# Shaping a minibinder against shikimate kinase

A methionine sits in a target loop at this site, its greasy side chain sharing the surface with lysines and arginines. The target is shikimate kinase from an unclassified Candidatus Omnitrophota bacterium, and the binder is a 79-residue helical miniprotein. All structures and binding effects here came from computation, not measurement.

Target sequence: MKNIYLVGFMGTGKTTVGKLLSQSLNKRFVETDELIEKREGKKIVDIFAHYGEPYFRKVEKEVLRKVANQSDLVVSCGGGIVIDEENVRLLKTTGVMICLTADVECIYERTKKYTHRPLLNVDDPIKRIKELILKREPFYKKADYFVDTSLLSCEEVVKKIVEILKDAQIIPNSS

Starting binder: MSEENKEIIEKLKKIQDSLSSIKKELFKMAGAKGGSSDEVQQAAERLKDNPDSPEAIIFAKVNEIRGKLDELIEYLKSN

The two are predicted to dock like this:
């Protein structure tokens, strides 16, 4: 069975939806960020601090190749994976790439729970989120399917993904 | 390479570890508290977008010092 790759900006629920989806389909769940941390023995922030972003992207690509050599996975992909065209090709040739989207207000509400204040006190977090979404949009558009999570519970998102997979004959329709 | 040079290189690498600890704290202050790759990349972008902030100035100086240590380590390996 092909892998199911969840992509999308932070705050779209990739990890929560991915866990529920894997349970629903009786598949294993993995996160690329977690696999990177396991491989390197360091948290992602430490990897960036010690070795920089180019090194992180190299490790991320290598981890993704190992994931793509497996089957029957639901994969929560780090948000920057799609920036590399070779990664996108790998996702689409070894599985189904599903982009979870949400409007800017939903992303803000879902991500503001952290009690931490950024050192750089920016005026408008909504504007910052919009700018980041616009930078990534051309890459996310390459996904095979899209699910807007803004008005849906995680369970409703999973149900919608299952319907998409059945319609595409990626998983069997119920007997 | 001499045993003295190996010892000096080890000490220089420990200094580089301290510089990395400073960079980690700057990333956290710039918003990478949750630790996901998105959050860390976003923090890095905030430092780039605000180069005159004290935090970005410190970040740039730490990178400069790390680069000089890299050069010194390579010199010691070659001699």
């Amino acid at each position: 069975m092909k892998n199911i790759y969840l992509v999308g900006f932070m705050g779209t629920g990739k990890t929560t939806v991915g866990k529920l989806l894997s349970q629903s389909l009786n598949k294993r769940f993995v996160e690329t960020d977690e696999l990177i941390e396991k491989r390197e023995g360091k948290k992602i922030v430490d990897i960036f601090a010690h070795y920089g972003e180019p090194y992180f992207r190299k490790v991320e690509k290598e981890v993704l190749r190992k994931v793509a050599n497996q089957s029957d996975l639901v994969v929560s992909c780090g948000g920057g994976i799609v920036i590399d065209e070779e990664n996108v090709r790998l996702l689409k040739t070894t599985g189904v790439m599903i982009c979870l989207t949400a409007d800017v207000e939903c992303i803000y509400e879902r991500t503001k729970k952290y009690t931490h204040r950024p050192l750089l006190n920016v005026d408008d977090p909504i504007k910052r989120i919009k700018e980041l979404i616009l930078k990534r949009e051309p890459f996310y558009k390459k996904a095979d399917y899209f699910v807007d999570t803004s008005l849906l519970s995680c369970e409703e998102v999973v149900k919608k993904i299952v319907e998409i997979l059945k319609d595409a004959q990626i998983i069997p329709n119920s007997s | 390479m001499s045993e003295e040079n190996k010892e000096i290189i080890e000490k220089l690498k420990k200094i580089q570890d301290s510089l990395s600890s400073i960079k980690k704290e700057l990333f956290k202050m710039a918003g990478a508290k949750g630790g996901s790759s998105d959050e860390v990349q976003q923090a890095a972008e905030r430092l780039k977008d605000n180069p005159d902030s004290p935090e970005a100035i410190i970040f740039a100086k730490v990178n400069e010092i790390r680069g000089k240590l890299d050069e010194l380590i390579e010199y010691l390996k070659s001699n």

Swaps and numbered positions refer to the binder. Residues with three-letter names belong to the target unless marked as the binder's. Each variant was built on the running best and compared with it.

## Helix 2 and the surface around Met10

The takeaway for D17T/Q42W was that predicted binding held steady, so the starting design remained the running best. Glutamine at position 42 had rested against Leu132, and tryptophan also reached Met10, Arg128 and Ile129. Position 17 lost a faint contact with His50. Covering more of the target brought no evident gain.

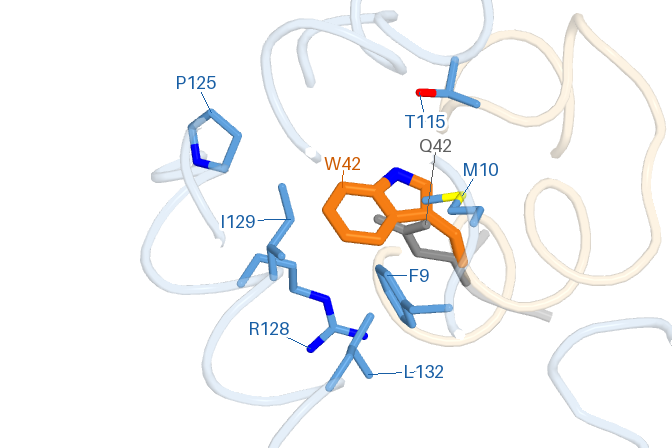
Q42W near the target's Met10, Arg128, Ile129 and Leu132, with the old side chain gray, the new one orange and target residues blue, as in all close-ups. Each close-up shows one of several predicted models, with close polar atoms joined by dashes; the text goes by what most predictions agree on, which may be fewer bonds.

It seemed that F27Y/Q41M/A44L/N63T was favorable to predicted binding, and it became the running best. Methionine at 41 traded glutamine's hydrogen bonds to Arg57 and Arg136 for nonpolar contact with Gly80 and Ile83. Leucine at 44 reached Glu53, where alanine had made no steady contact. Tyrosine at 27 kept phenylalanine's partners, Val45, Phe48 and Ala49, while position 63 stayed off the interface. Better filling along helix 2 may explain the gain, though no swap was tested alone.

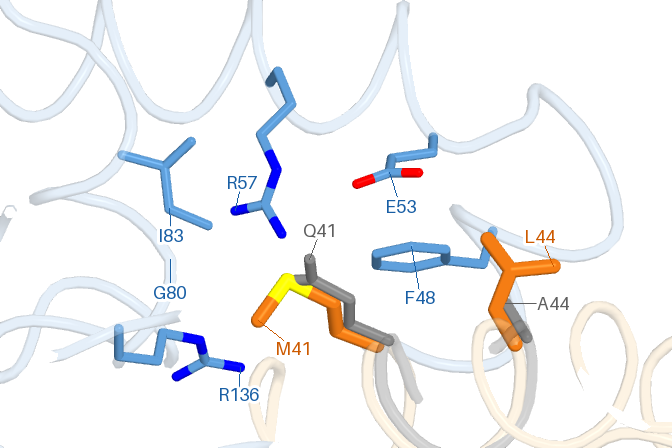
Q41M and A44L among the target's Phe48, Glu53, Arg57, Gly80, Ile83 and Arg136.

The binder with Y27W/A30G/D38E/E55V was expected to bind far less avidly than the running best. Aspartate at 38 had hydrogen-bonded to the Met10 backbone and formed salt bridges with Lys14 and Arg136. The longer glutamate kept the Arg136 bridge but lost the hydrogen bond and the Lys14 pairing, suggesting that reach mattered as well as charge. Positions 27 and 55 kept their partners, although glycine at 30 may also have loosened helix 1.

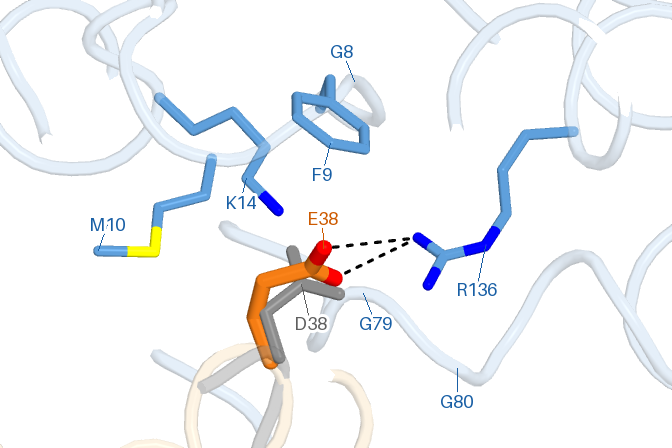
D38E beside the target's Met10, Lys14, Gly79 and Arg136.

D38K/E45Y/R46I/R66K rendered the binder less potent in the prediction. Lysine at 38 replaced aspartate's salt bridges with a positive charge next to Lys14, a likely source of repulsion. Lysine at 66 lost arginine's hydrogen bond to the His50 backbone. New nonpolar contacts, from position 45 to Leu132 and from 46 to Leu120, apparently did not compensate.

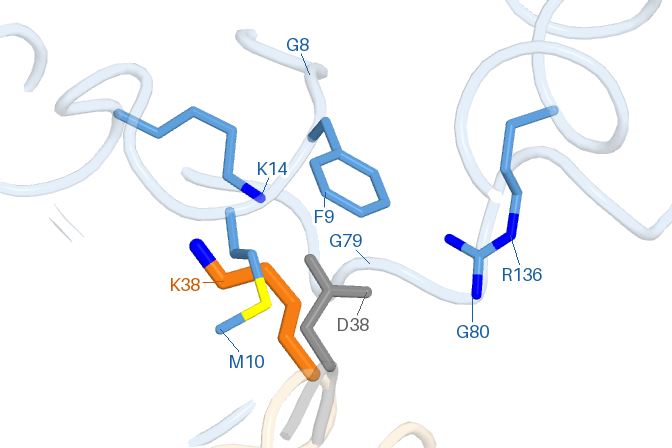
D38K near the target's Met10, Lys14, Gly79 and Arg136.

## Helix 1 and the patch from Val45 to His50

Per the model, S20Y/M29F probably impaired recognition of the target. Tyrosine at 20 still touched His50 but gave up serine's hydrogen bond to the Ala49 backbone. Phenylalanine at 29 settled against Leu119, which methionine had only grazed. The ring at 20 may have been too bulky, but the two effects could not be separated.

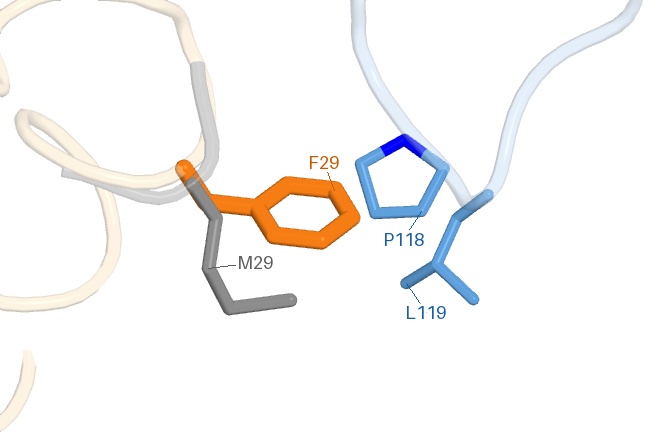
M29F next to the target's Pro118 and Leu119.

For K24V/A30V, the takeaway was no real change in computed binding, and neither swap was kept. Valine at 24 lost lysine's salt bridge with Asp46 but lay against Val45, Asp46 and Ala49, so nonpolar contact may have stood in for the charge pair. Valine at 30 merely brushed Leu120.

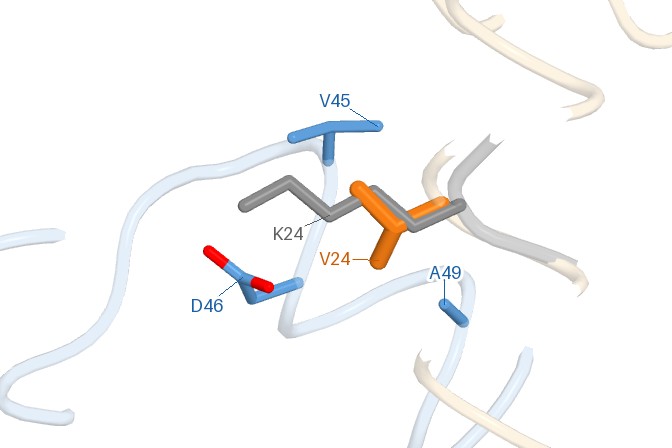
K24V against the target's Val45, Asp46 and Ala49.

Placed in the running best, S20A/V40I/R46N appeared to favor modelled binding, and all three swaps were carried forward. Arginine at 46 had sat near the like-charged Arg128, whereas asparagine hydrogen-bonded to it, plausibly turning repulsion into attraction. Alanine at 20 fitted against Ala49 and His50 without serine's hydrogen bond. Isoleucine at 40 kept Val45 and Phe48 but let go of Ile44. The binder's Tyr27 also gained a hydrogen bond to the Phe48 backbone.

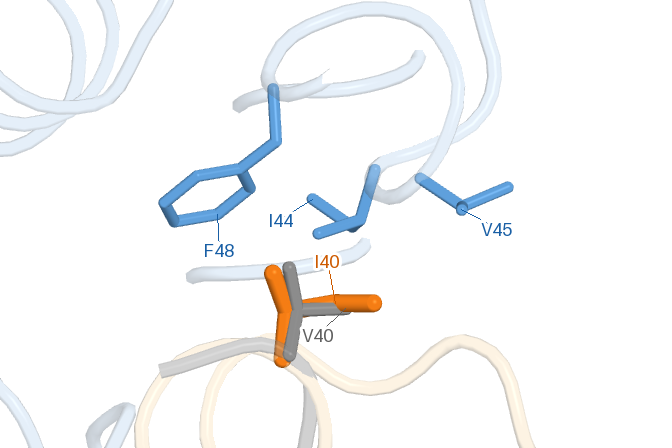
V40I beside the target's Ile44, Val45 and Phe48.

## The binder's loop and the stretch around Tyr114

With A20I/K33Y/E45M/S53L, the binder was predicted to hold the target less avidly than the running best. Tyrosine at 33 stayed against Arg117 but lost lysine's contact with Tyr114. Methionine at 45 touched Leu132 and Lys135 but gave up the salt bridge that glutamate now made with Arg136, one plausible cost. Isoleucine at 20 found no new partners, and leucine at 53 leaned on Leu120.

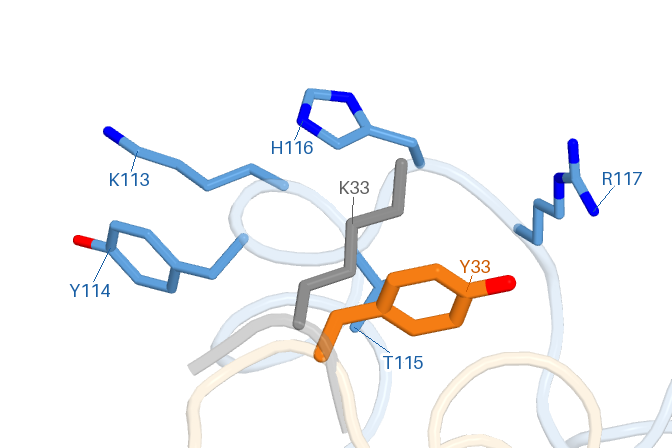
K33Y along the target's loop from Lys113 to Arg117.

K33D/L47K left the binder less potent by computation. An acid at 33 might have suited nearby Arg117, yet the short aspartate formed no salt bridge and only skimmed Tyr114, where lysine had rested on both. Position 47 lost its light touch on Leu120. Removing a like charge evidently did not guarantee a gain.

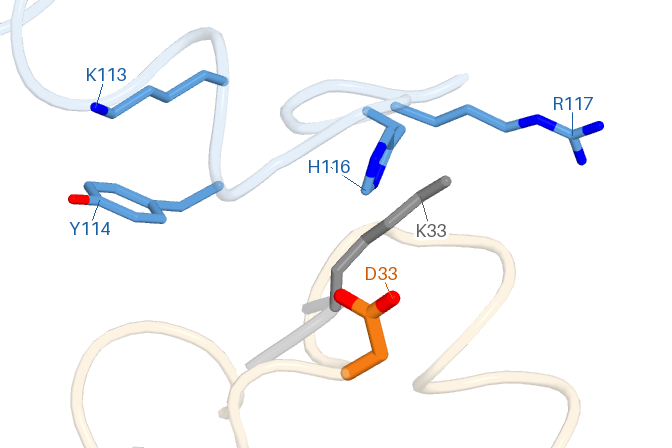
K33D near the target's Lys113, Tyr114, His116 and Arg117.

According to the model, K24G/K33I/N46S/L47I probably weakened recognition. Glycine at 24 removed the Asp46 salt bridge and, unlike the earlier valine, offered almost no nonpolar contact in return. Isoleucine at 33 left Tyr114 and Arg117 for His116. Serine at 46 preserved the hydrogen bond to Arg128, and position 47 drifted from Leu120. The losses at 24 and 33 were the likeliest causes.

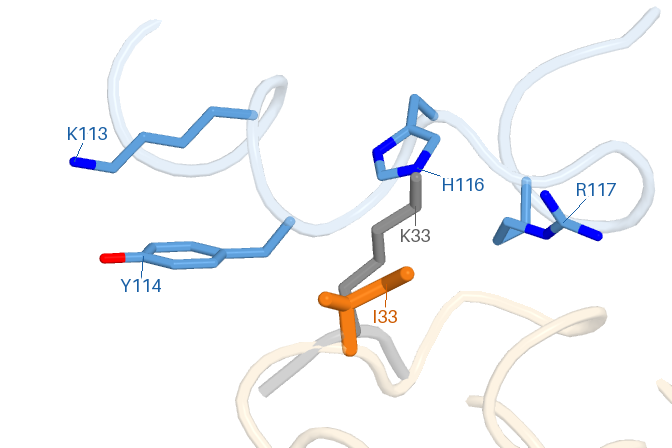
K33I near the target's Lys113, Tyr114, His116 and Arg117.

The upshot of K23L/K33R/I40T/N46H was that predicted binding stayed about level, so the running best stood. Arginine at 33 hydrogen-bonded to the Arg117 backbone, while histidine at 46 lost the bond to Arg128. Leucine at 23 still met Ala49, and threonine at 40 still met Val45 and Phe48. The binder's Arg66 gained hydrogen bonds to the target's backbone, so gains and losses may have cancelled.

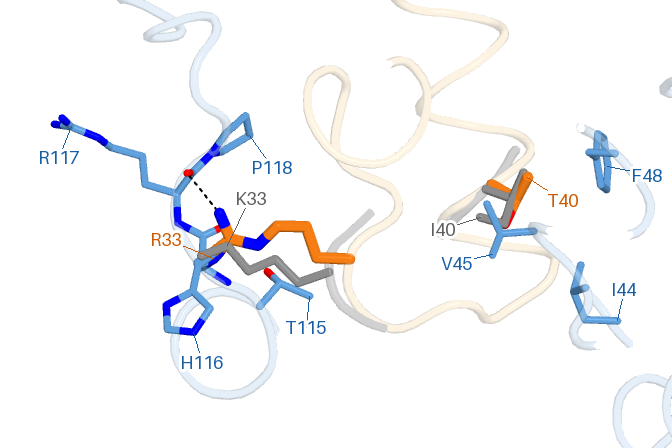
K33R and I40T with the target's Val45, Phe48, His116 and Arg117.

## Helix 2 along Arg128, Leu132 and Arg136

Q42Y/F59Y seemed favorable to computed binding and became the running best. Tyrosine at 42 touched Met10 and Leu132, as glutamine had by this stage, though a flat ring may cover those nonpolar side chains better. Position 59 made no steady target contact before or after. The binder's Tyr27 added a hydrogen bond to the Ala49 backbone. These modest changes did not fully explain the gain.

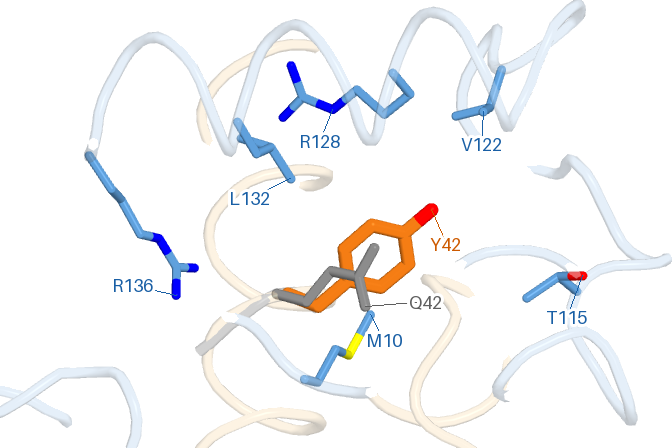
Q42Y near the target's Met10, Arg128, Leu132 and Arg136.

The binder carrying K24S/E45Q was expected to bind much less avidly than the running best. Both swaps traded salt bridges for hydrogen bonds. Serine at 24 bonded to Asp46 but left Val45 and Ala49, while glutamine at 45 bonded to Lys135 and lost glutamate's links to Arg136 and Arg128. The binder's Tyr27 also lost its bonds to the target's backbone. Neutral polar groups appeared to be poor substitutes here.

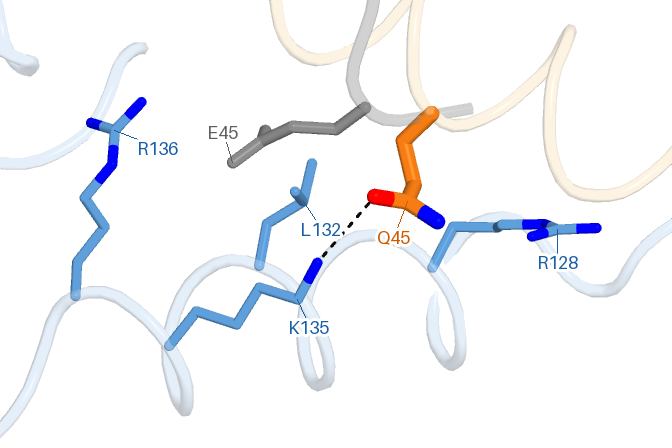
E45Q among the target's Arg128, Leu132, Lys135 and Arg136.

A20Y/Y42E/E45L made the binder far less potent in the model. Leucine at 45 forfeited the Arg136 salt bridge and scarcely reached Arg128 or Leu132. Glutamate at 42 put a charge against nonpolar Met10 and Leu132, probably a poor match. Tyrosine at 20 gained a hydrogen bond to Asp46, but for a second time a ring there came with weaker predicted binding.

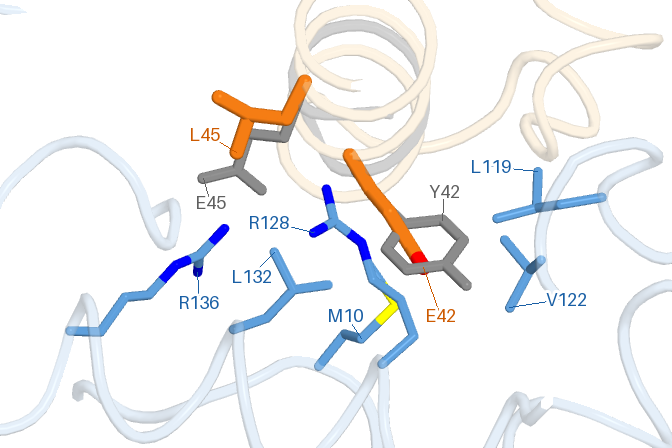
Y42E and E45L near the target's Met10, Arg128, Leu132 and Arg136.

## Around Asp33, His50 and Gly80

In the model, K23E/K33R/S37D/I40L probably impaired recognition. Serine at 37 had hydrogen-bonded to the target's Asp33. Aspartate gained a salt bridge with Arg57 and bonds to the Gly79 and Gly80 backbone, but sat close to the acidic Asp33 and Glu60, which may have outweighed those gains. Arginine at 33 bonded to the Lys113 backbone, leucine at 40 added Ile44, and position 23 stayed against Ala49.

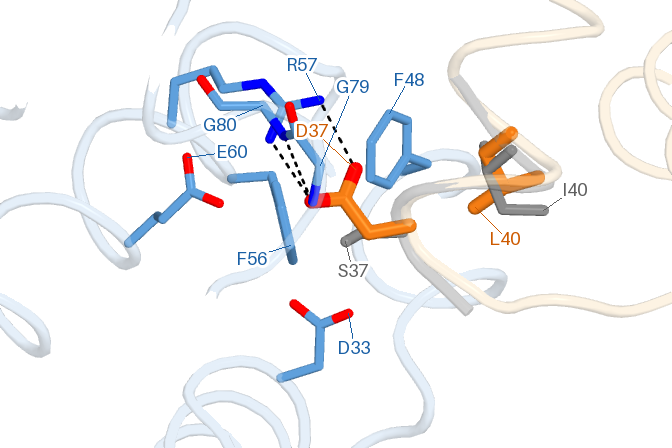
S37D and I40L among the target's Asp33, Phe48, Phe56, Arg57, Glu60, Gly79 and Gly80.

The takeaway for A20T/A30Q/E55K was that predicted binding deteriorated. Threonine at 20 kept alanine's partners, Ala49 and His50, but its branched side chain is less suited to a helix. Glutamine at 30 only skimmed the loop around Leu119, and lysine at 55 lost glutamate's contact with that leucine. The binder's Met41 also slipped from Ile83 and Arg136, hinting at a shifted fit.

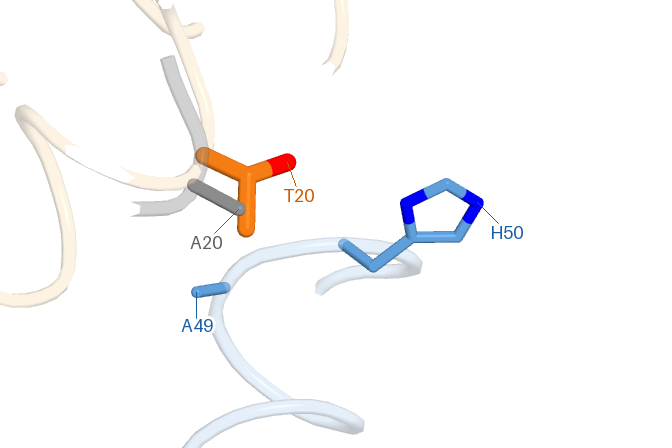
A20T beside the target's Ala49 and His50.

It seemed that Q16L/M41W/Y42F/N46R was unfavorable to modelled binding. Tryptophan at 41 left Gly80 and Ile83 for Leu132 while keeping Arg136, perhaps too large for methionine's niche. The binder's Asp38 lost its links to Lys14 and Gly79, though it gained others. Arginine at 46 paired with Asp123 but no longer hydrogen-bonded to Arg128. Phenylalanine at 42 kept tyrosine's partners, and position 16 lost a faint contact with His50.

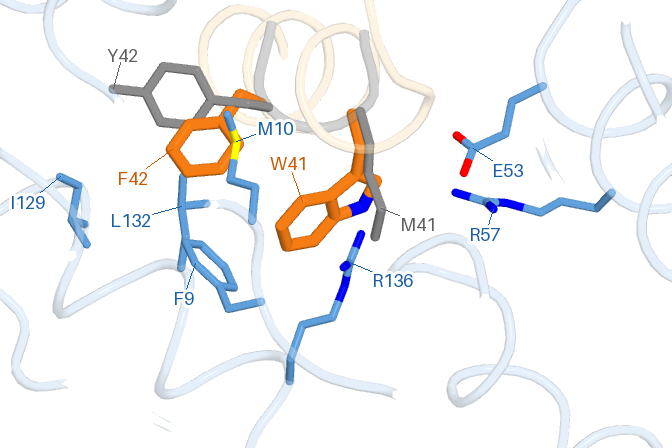
Y42F and M41W near the target's Met10, Arg57, Leu132 and Arg136.

## The whole interface

The overall best was the variant that introduced Q42Y/F59Y, carrying S20A/F27Y/V40I/Q41M/Q42Y/A44L/R46N/F59Y/N63T relative to the start. It was predicted to bind far better than the starting design, with a confidently modelled interface.

Final binder: MSEENKEIIEKLKKIQDSLASIKKELYKMAGAKGGSSDEIMYALENLKDNPDSPEAIIYAKVTEIRGKLDELIEYLKSN

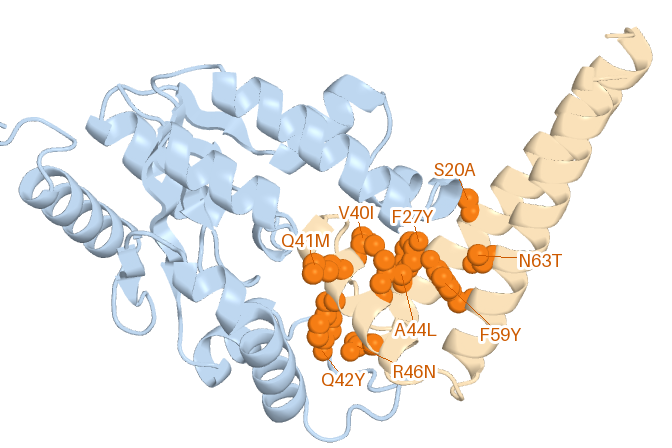
The final complex, with the target pale blue, the binder pale orange and side chains that differ from the start as orange spheres.

Because swaps always came in groups, the preferences at single positions remain inferences. On helix 2, the predictions favored aspartate at 38 facing Lys14 and glutamate at 45 facing Arg136, with a neutral hydrogen-bonding residue at 46 for Arg128 and serine at 37 for the target's Asp33. Between these polar anchors they favored nonpolar surface: isoleucine at 40 and leucine at 44 by Phe48, methionine at 41 by Gly80 and Ile83, and tyrosine at 42 over Met10 and Leu132.

Elsewhere they favored a small alanine at 20, lysine or valine at 24, and tyrosine at 27 against Val45, Phe48 and Ala49. A long basic side chain suited position 33, and arginine at 66 reached the His50 backbone. The predictions argued against larger residues at 20, glycine or serine at 24, acids at 33, 37 or 42, a longer or positive side chain at 38, tryptophan at 41, and losing the negative charge at 45.